# Mutating a nanobody against a Microbulbifer thioredoxin domain-containing protein

The target, a thioredoxin domain-containing protein from Microbulbifer: MKITLVKKILADGSPCAKCRDVQQKLEENDQLRFIDQTLIADMRDEQSPGLQLARKYNVERAPFFVVEEEGREPQIYTVYFKLVKDVLQKKAEESKLAS

The starting nanobody, numbered sequentially along the chain: QVQLVESGGGLVQAGGSLRLSCAASGRTSSIAAMGWFRQAQGKEREFVATINLRNGNTYYTNSVKGRFTISRDDATNTVYLQMNSLKPEDTAIYYCAARLLIYADYTPSTLYADYWGQGTQVTVSS

All structures and effects described here come from computation and remain predictions, untested by experiment.

## 1. R27H+Y112F

Q: Binder R27 in CDR1 forms a salt bridge with target E27, and binder Y112 in CDR3 rests against target P15. What does R27H+Y112F do?

A: Predicted affinity decreases sharply, and the starting design remains the template. No reliable binding pose emerges. Histidine is mostly uncharged and phenylalanine lacks tyrosine's hydroxyl, so either mutation could cost a polar interaction.

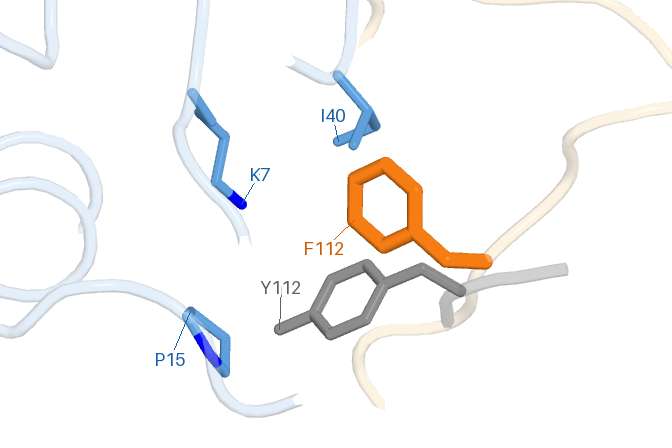
Y112F overlaid on the earlier pose near target K7, P15 and I40, with the old side chain gray, the new one orange and target residues blue. Throughout, dashed lines are the polar contacts of just the one model drawn; a bond that most other predictions lack is treated as absent in the text.

## 2. R99T

Q: Binder R99 in CDR3 has no lasting contact with the target. How does R99T fare?

A: It brings a large predicted gain and becomes the template. T99 makes no lasting contact either, but binder L101 now reaches target L5. Removing the long, charged side chain may let the loop settle better.

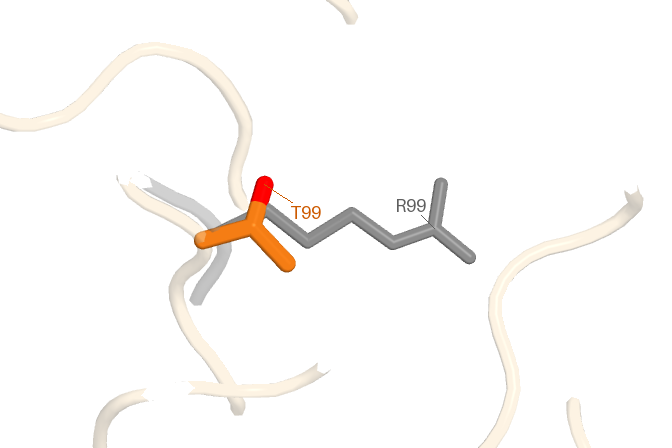
R99T, with no target residue close enough to draw.

## 3. S109P+L111A

Q: In this template, binder S109 has no consistent partner, while L111 touches I9 on a target strand. What follows from S109P+L111A?

A: The pair is expected to enhance affinity and is carried forward. P109 grazes target I40, A111 meets target P15, and binder L101 loses target L5. Proline may stiffen CDR3 while alanine eases crowding, though their contributions cannot be separated.

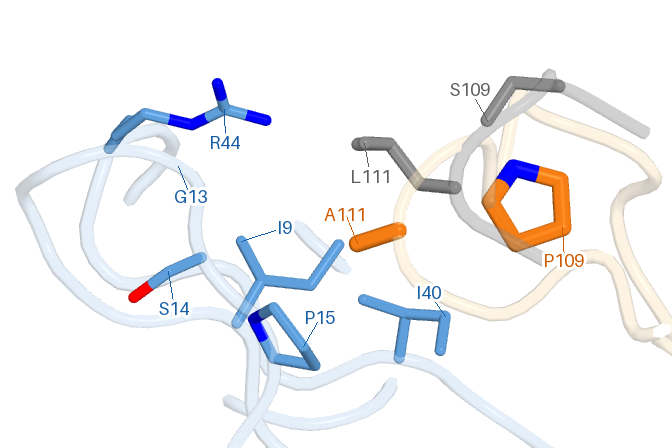
S109P+L111A near target I9, P15 and I40.

## 4. D105M+A111W

Q: Binder D105 lies against target P49, and binder A111 against target P15. What happens with D105M+A111W?

A: The variant is predicted to destabilize the complex severely and is dropped. Its placement on the target is uncertain. Tryptophan may be too bulky beside the target's P15 loop, although losing the aspartate could also matter.

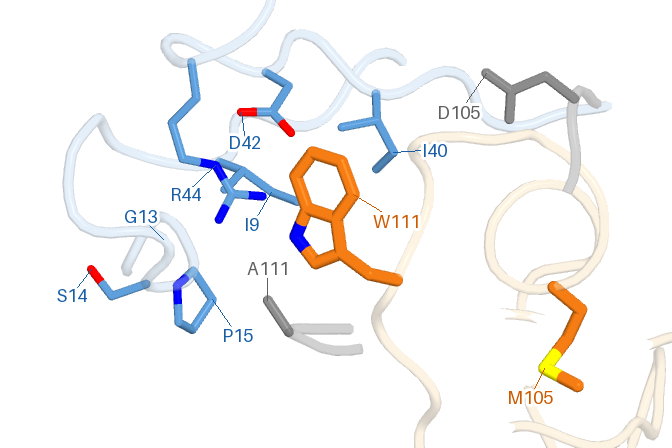
D105M+A111W overlaid on the earlier pose near target I9, P15, I40 and R44.

## 5. A111Y

Q: What if A111Y alone replaces the binder methyl group that touches target P15?

A: Predicted affinity decreases, so alanine stays. Y111 only brushes target I9, D42 and R44, and binder Y112 loses its contact with target I40. A large ring here seems to disturb its neighbour while gaining little itself.

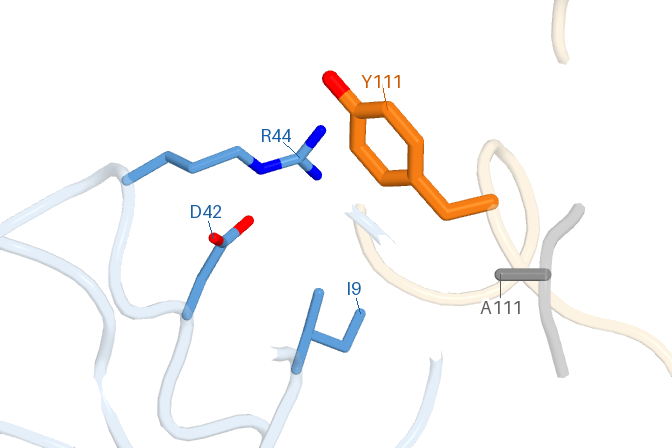
A111Y near target I9, D42 and R44, with the old binder overlaid on the new pose.

## 6. I102Y+A104G

Q: Binder I102 and A104 form backbone-to-backbone hydrogen bonds with T38 on a target strand, and A104 also touches target Q37. What does I102Y+A104G change?

A: It is predicted to diminish binding and is set aside. Y102 keeps its backbone bond, but G104 hardly reaches T38. Binder R54 loses its hydrogen bonds to the backbone of target L32 and I35, and binder D105 leaves target P49. Glycine's flexibility or tyrosine's bulk may loosen the strand pairing.

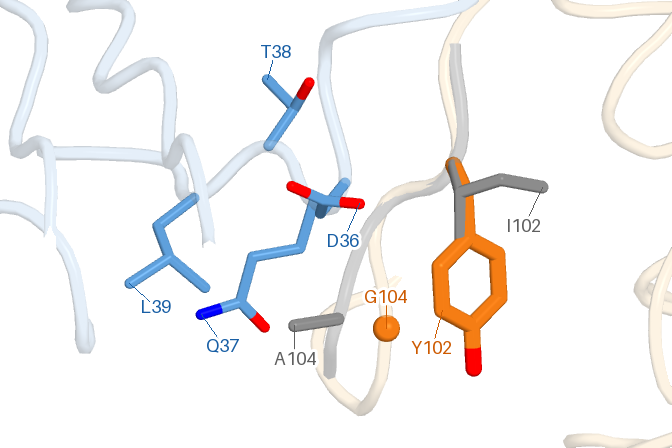
I102Y+A104G beside target D36, Q37, T38 and L39.

## 7. R54F+L101T

Q: Binder R54 in CDR2 bonds to the backbone of target L32 and I35, while binder L101 nestles among target Q23, L32 and I35. How does R54F+L101T perform?

A: The predicted loss is large, and the template stands. No dependable pose is found. Phenylalanine's side chain cannot donate hydrogen bonds and threonine offers less nonpolar surface than leucine, so both may weaken the hold on this patch.

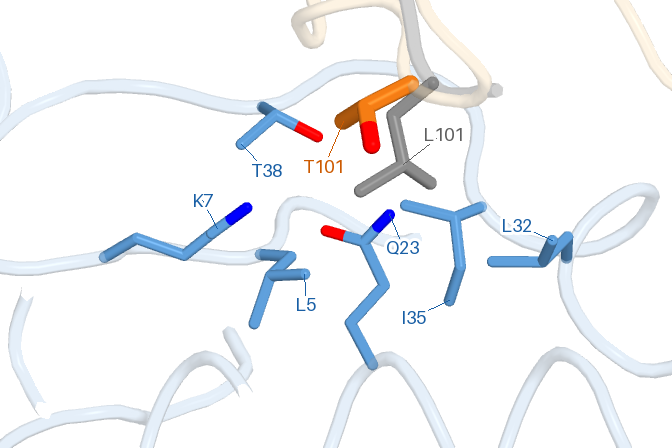
L101T overlaid on the earlier pose near target L5, Q23, L32 and I35.

## 8. I102V+D114H

Q: Binder I102 pairs with the backbone of target T38, and binder D114 hydrogen-bonds to Q23 on a target helix. What comes of I102V+D114H?

A: It is expected to reduce affinity greatly and is not kept. V102 preserves the backbone bond, whereas H114 has no stable partner. The missing Q23 bond is a plausible cause, though the shorter valine may contribute.

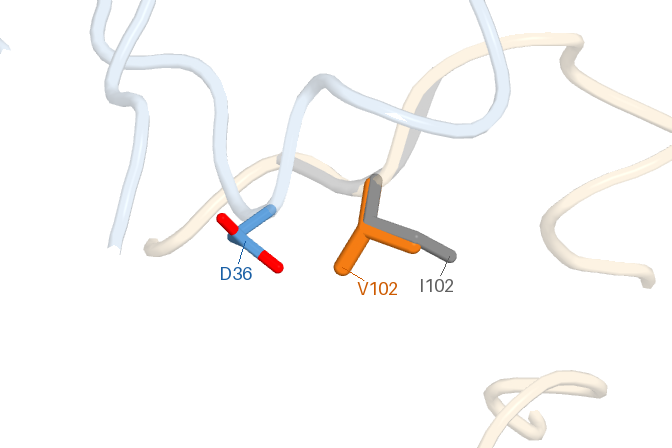
I102V near target D36.

## 9. T107R+A113V

Q: Neither T107 nor A113 in the binder's CDR3 consistently touches the target. What is the effect of T107R+A113V?

A: Predicted affinity increases, making this the new template. Neither new residue engages the target consistently, and binder D105 loses target P49. The contacts do not explain the gain, which may come from a change in loop shape.

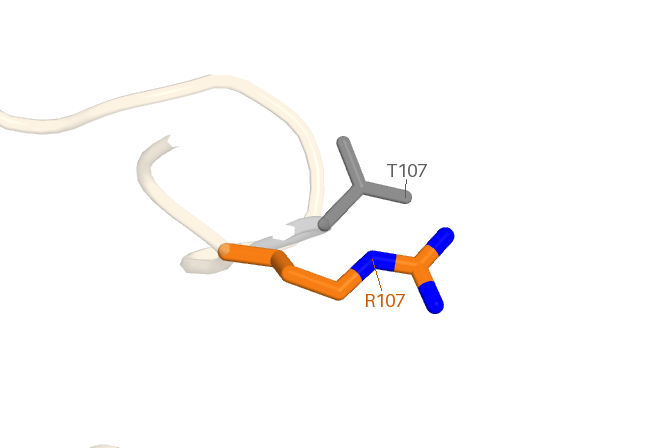
T107R, with the old binder overlaid on the new pose and no target residue near enough to draw.

## 10. I102D+Y112P

Q: Binder Y112 now sits among target K7, K8, I9, P15, C19 and I40, hydrogen-bonding to the backbone of K8 and C16. Binder I102 still pairs with target T38. What about I102D+Y112P?

A: A steep predicted loss leaves the template unchanged. The variant cannot be placed reliably. Proline has neither tyrosine's aromatic surface nor its hydroxyl, so it probably cannot fill that pocket, and the charge on D102 may add a penalty.

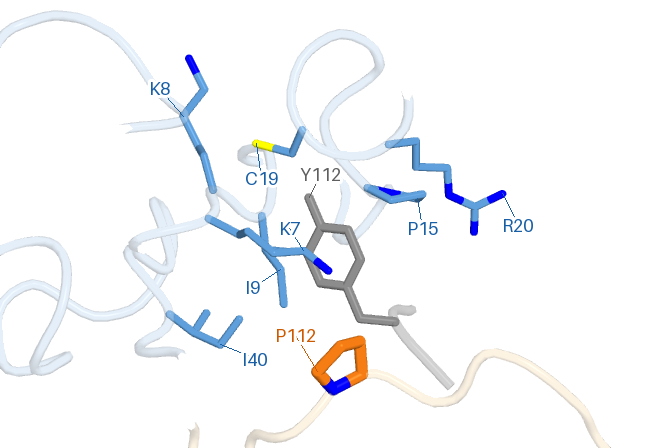
Y112P overlaid on the earlier pose among target K7, K8, I9, P15, C19 and I40.

## 11. Y103F

Q: Binder Y103 hydrogen-bonds to target K7 and lies across target T38 and I40. What happens when Y103F removes its hydroxyl?

A: Predicted affinity is about the same, and tyrosine is retained. F103 loses the K7 bond but still covers T38 and I40, suggesting that the ring matters more than the hydroxyl.

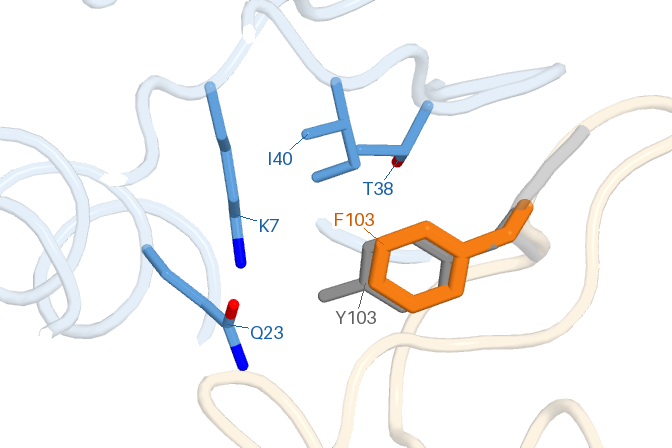
Y103F near target K7, Q23, T38 and I40.

## 12. L100V+A111T

Q: Binder L100 leans on the target's helical E27 and L32, and binder A111 on target P15. How does L100V+A111T compare?

A: Little change in binding is expected, so the template holds. V100 touches target Q23 and L32, while T111 shifts to target I9. Both positions appear to trade one modest contact for another.

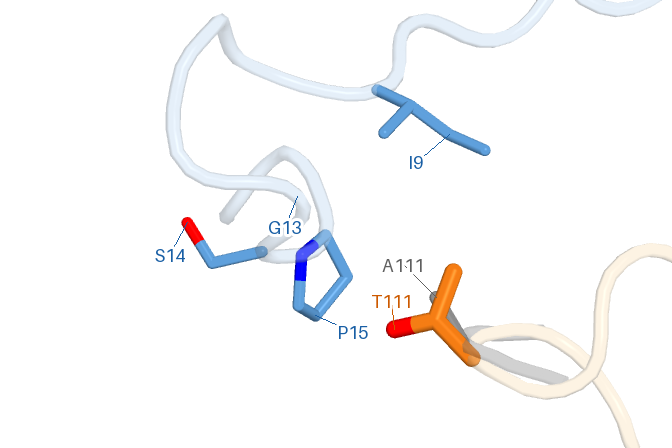
A111T near target I9, G13, S14 and P15.

## 13. L100F

Q: What does L100F do to the binder position that meets target E27 and L32?

A: Modelled affinity stays roughly level, and leucine remains. F100 touches the same residues, so the larger ring apparently finds nothing extra to grip.

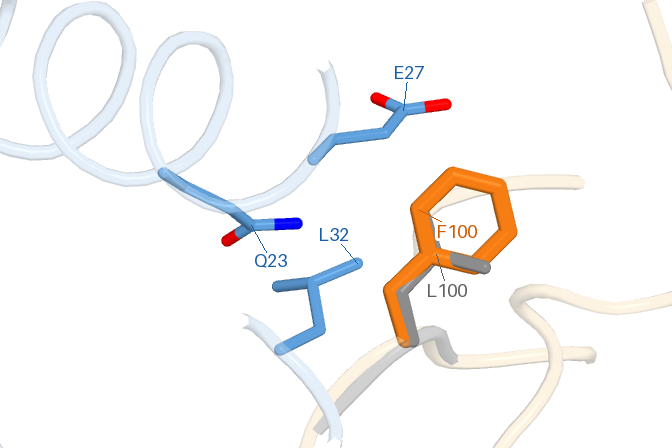
L100F beside target Q23, E27 and L32.

## 14. L100M+D114T

Q: With binder L100 against target E27 and L32, and binder D114 bonded to target Q23, what does L100M+D114T bring?

A: It is predicted to destabilize the complex and is discarded. M100 keeps leucine's contacts, but T114 loses Q23. Since position 100 tolerates other side chains, the D114 mutation is the likelier cause, although it is never tested alone.

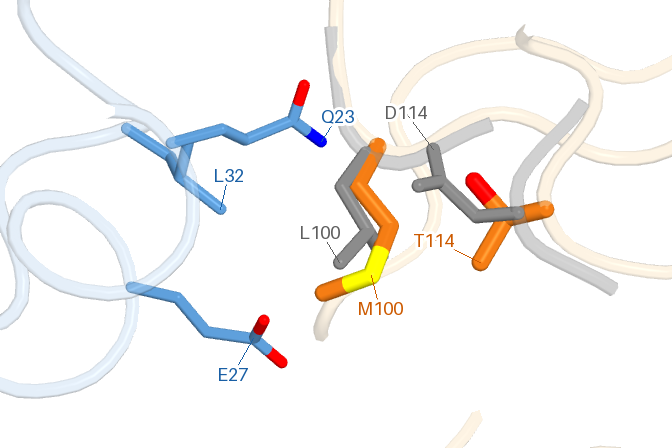
L100M+D114T near target Q23, E27 and L32.

## 15. L100T

Q: L100T puts a small polar residue where the binder's leucine meets target E27 and L32. What results?

A: The prediction is essentially neutral, and the template is kept. T100 still touches L32 and adds a hydrogen bond to target Q23, which may offset the lost E27 contact.

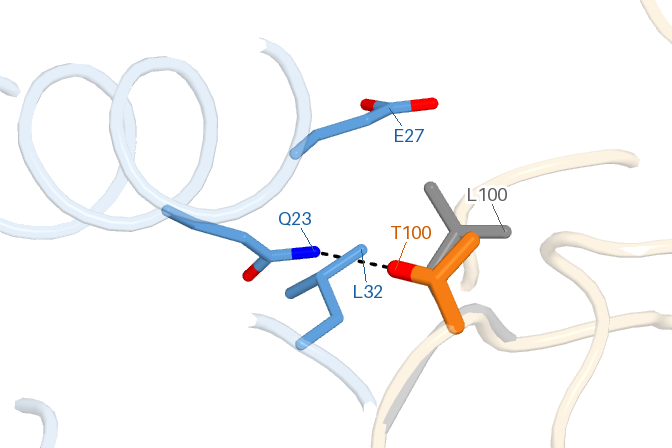
L100T beside target Q23, E27 and L32.

## 16. A111E

Q: Binder A111 contacts target P15. How does adding a negative charge with A111E play out?

A: Expected affinity hardly moves, so alanine stays. E111 maintains the P15 contact, perhaps because a flexible chain can fit where a rigid ring cannot.

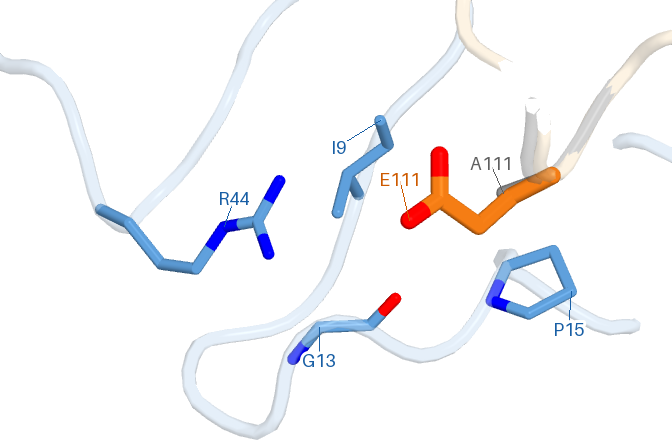
A111E near target I9, G13, P15 and R44.

## 17. Y103D+Y112N

Q: Binder Y103 engages target K7, T38 and I40, while binder Y112 fills the pocket around target I9, P15 and C19. What does Y103D+Y112N do?

A: It is predicted to diminish binding drastically and is rejected. No trustworthy pose remains. Short polar side chains probably cannot replace the surface these rings bury.

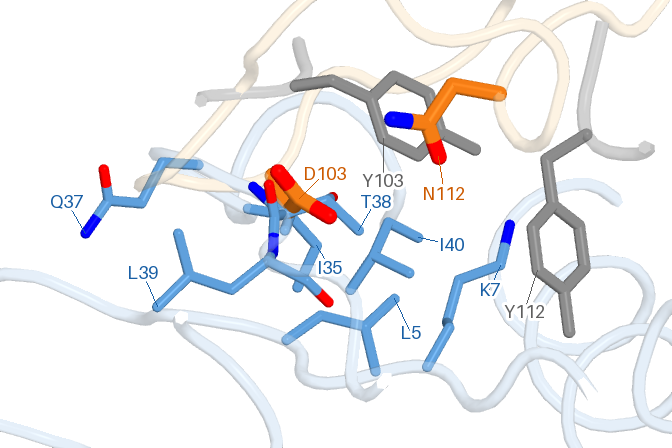
Y103D+Y112N overlaid on the earlier pose near target K7, T38 and I40.

## What this target wants

The best design is variant 9, which carries R99T+T107R+S109P+L111A+A113V. It has a confidently modelled interface and a large predicted gain over the start.

Its sequence: QVQLVESGGGLVQAGGSLRLSCAASGRTSSIAAMGWFRQAQGKEREFVATINLRNGNTYYTNSVKGRFTISRDDATNTVYLQMNSLKPEDTAIYYCAATLLIYADYRPPTAYVDYWGQGTQVTVSS

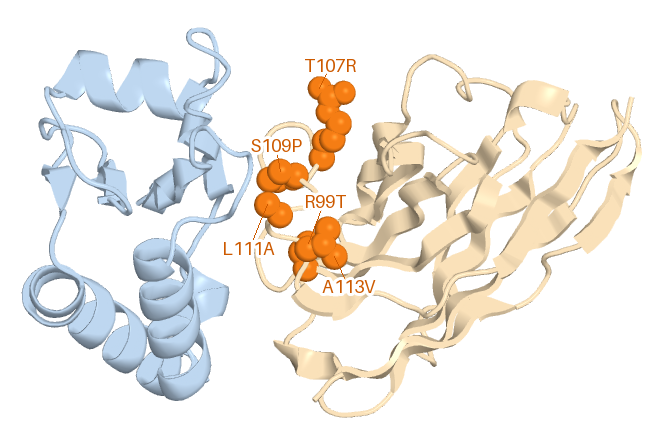
The final complex, with the target pale blue, the binder pale orange and side chains that differ from the start as orange spheres.

The predictions favor a CDR3 that pairs with target T38 through the backbone of I102 and A104, and sets hydrophobic L101 against target L32 and I35. They also favor an aromatic ring at binder position 103 and a tyrosine at 112 that both fills its pocket and bonds to the target backbone. Binder R54 donates hydrogen bonds to the backbone of target L32 and I35, and binder D114 accepts one from target Q23. Much of this evidence comes from paired mutations, so individual roles are inferred.

Binder position 100 is permissive, and 111 accepts alanine, threonine or glutamate. Residues without steady contacts matter too, with threonine strongly preferred over arginine at 99. The predictions argue against bulky rings at 111, loosening the strand pairing, replacing R54 or D114, and giving up the aromatic rings at 103 and 112.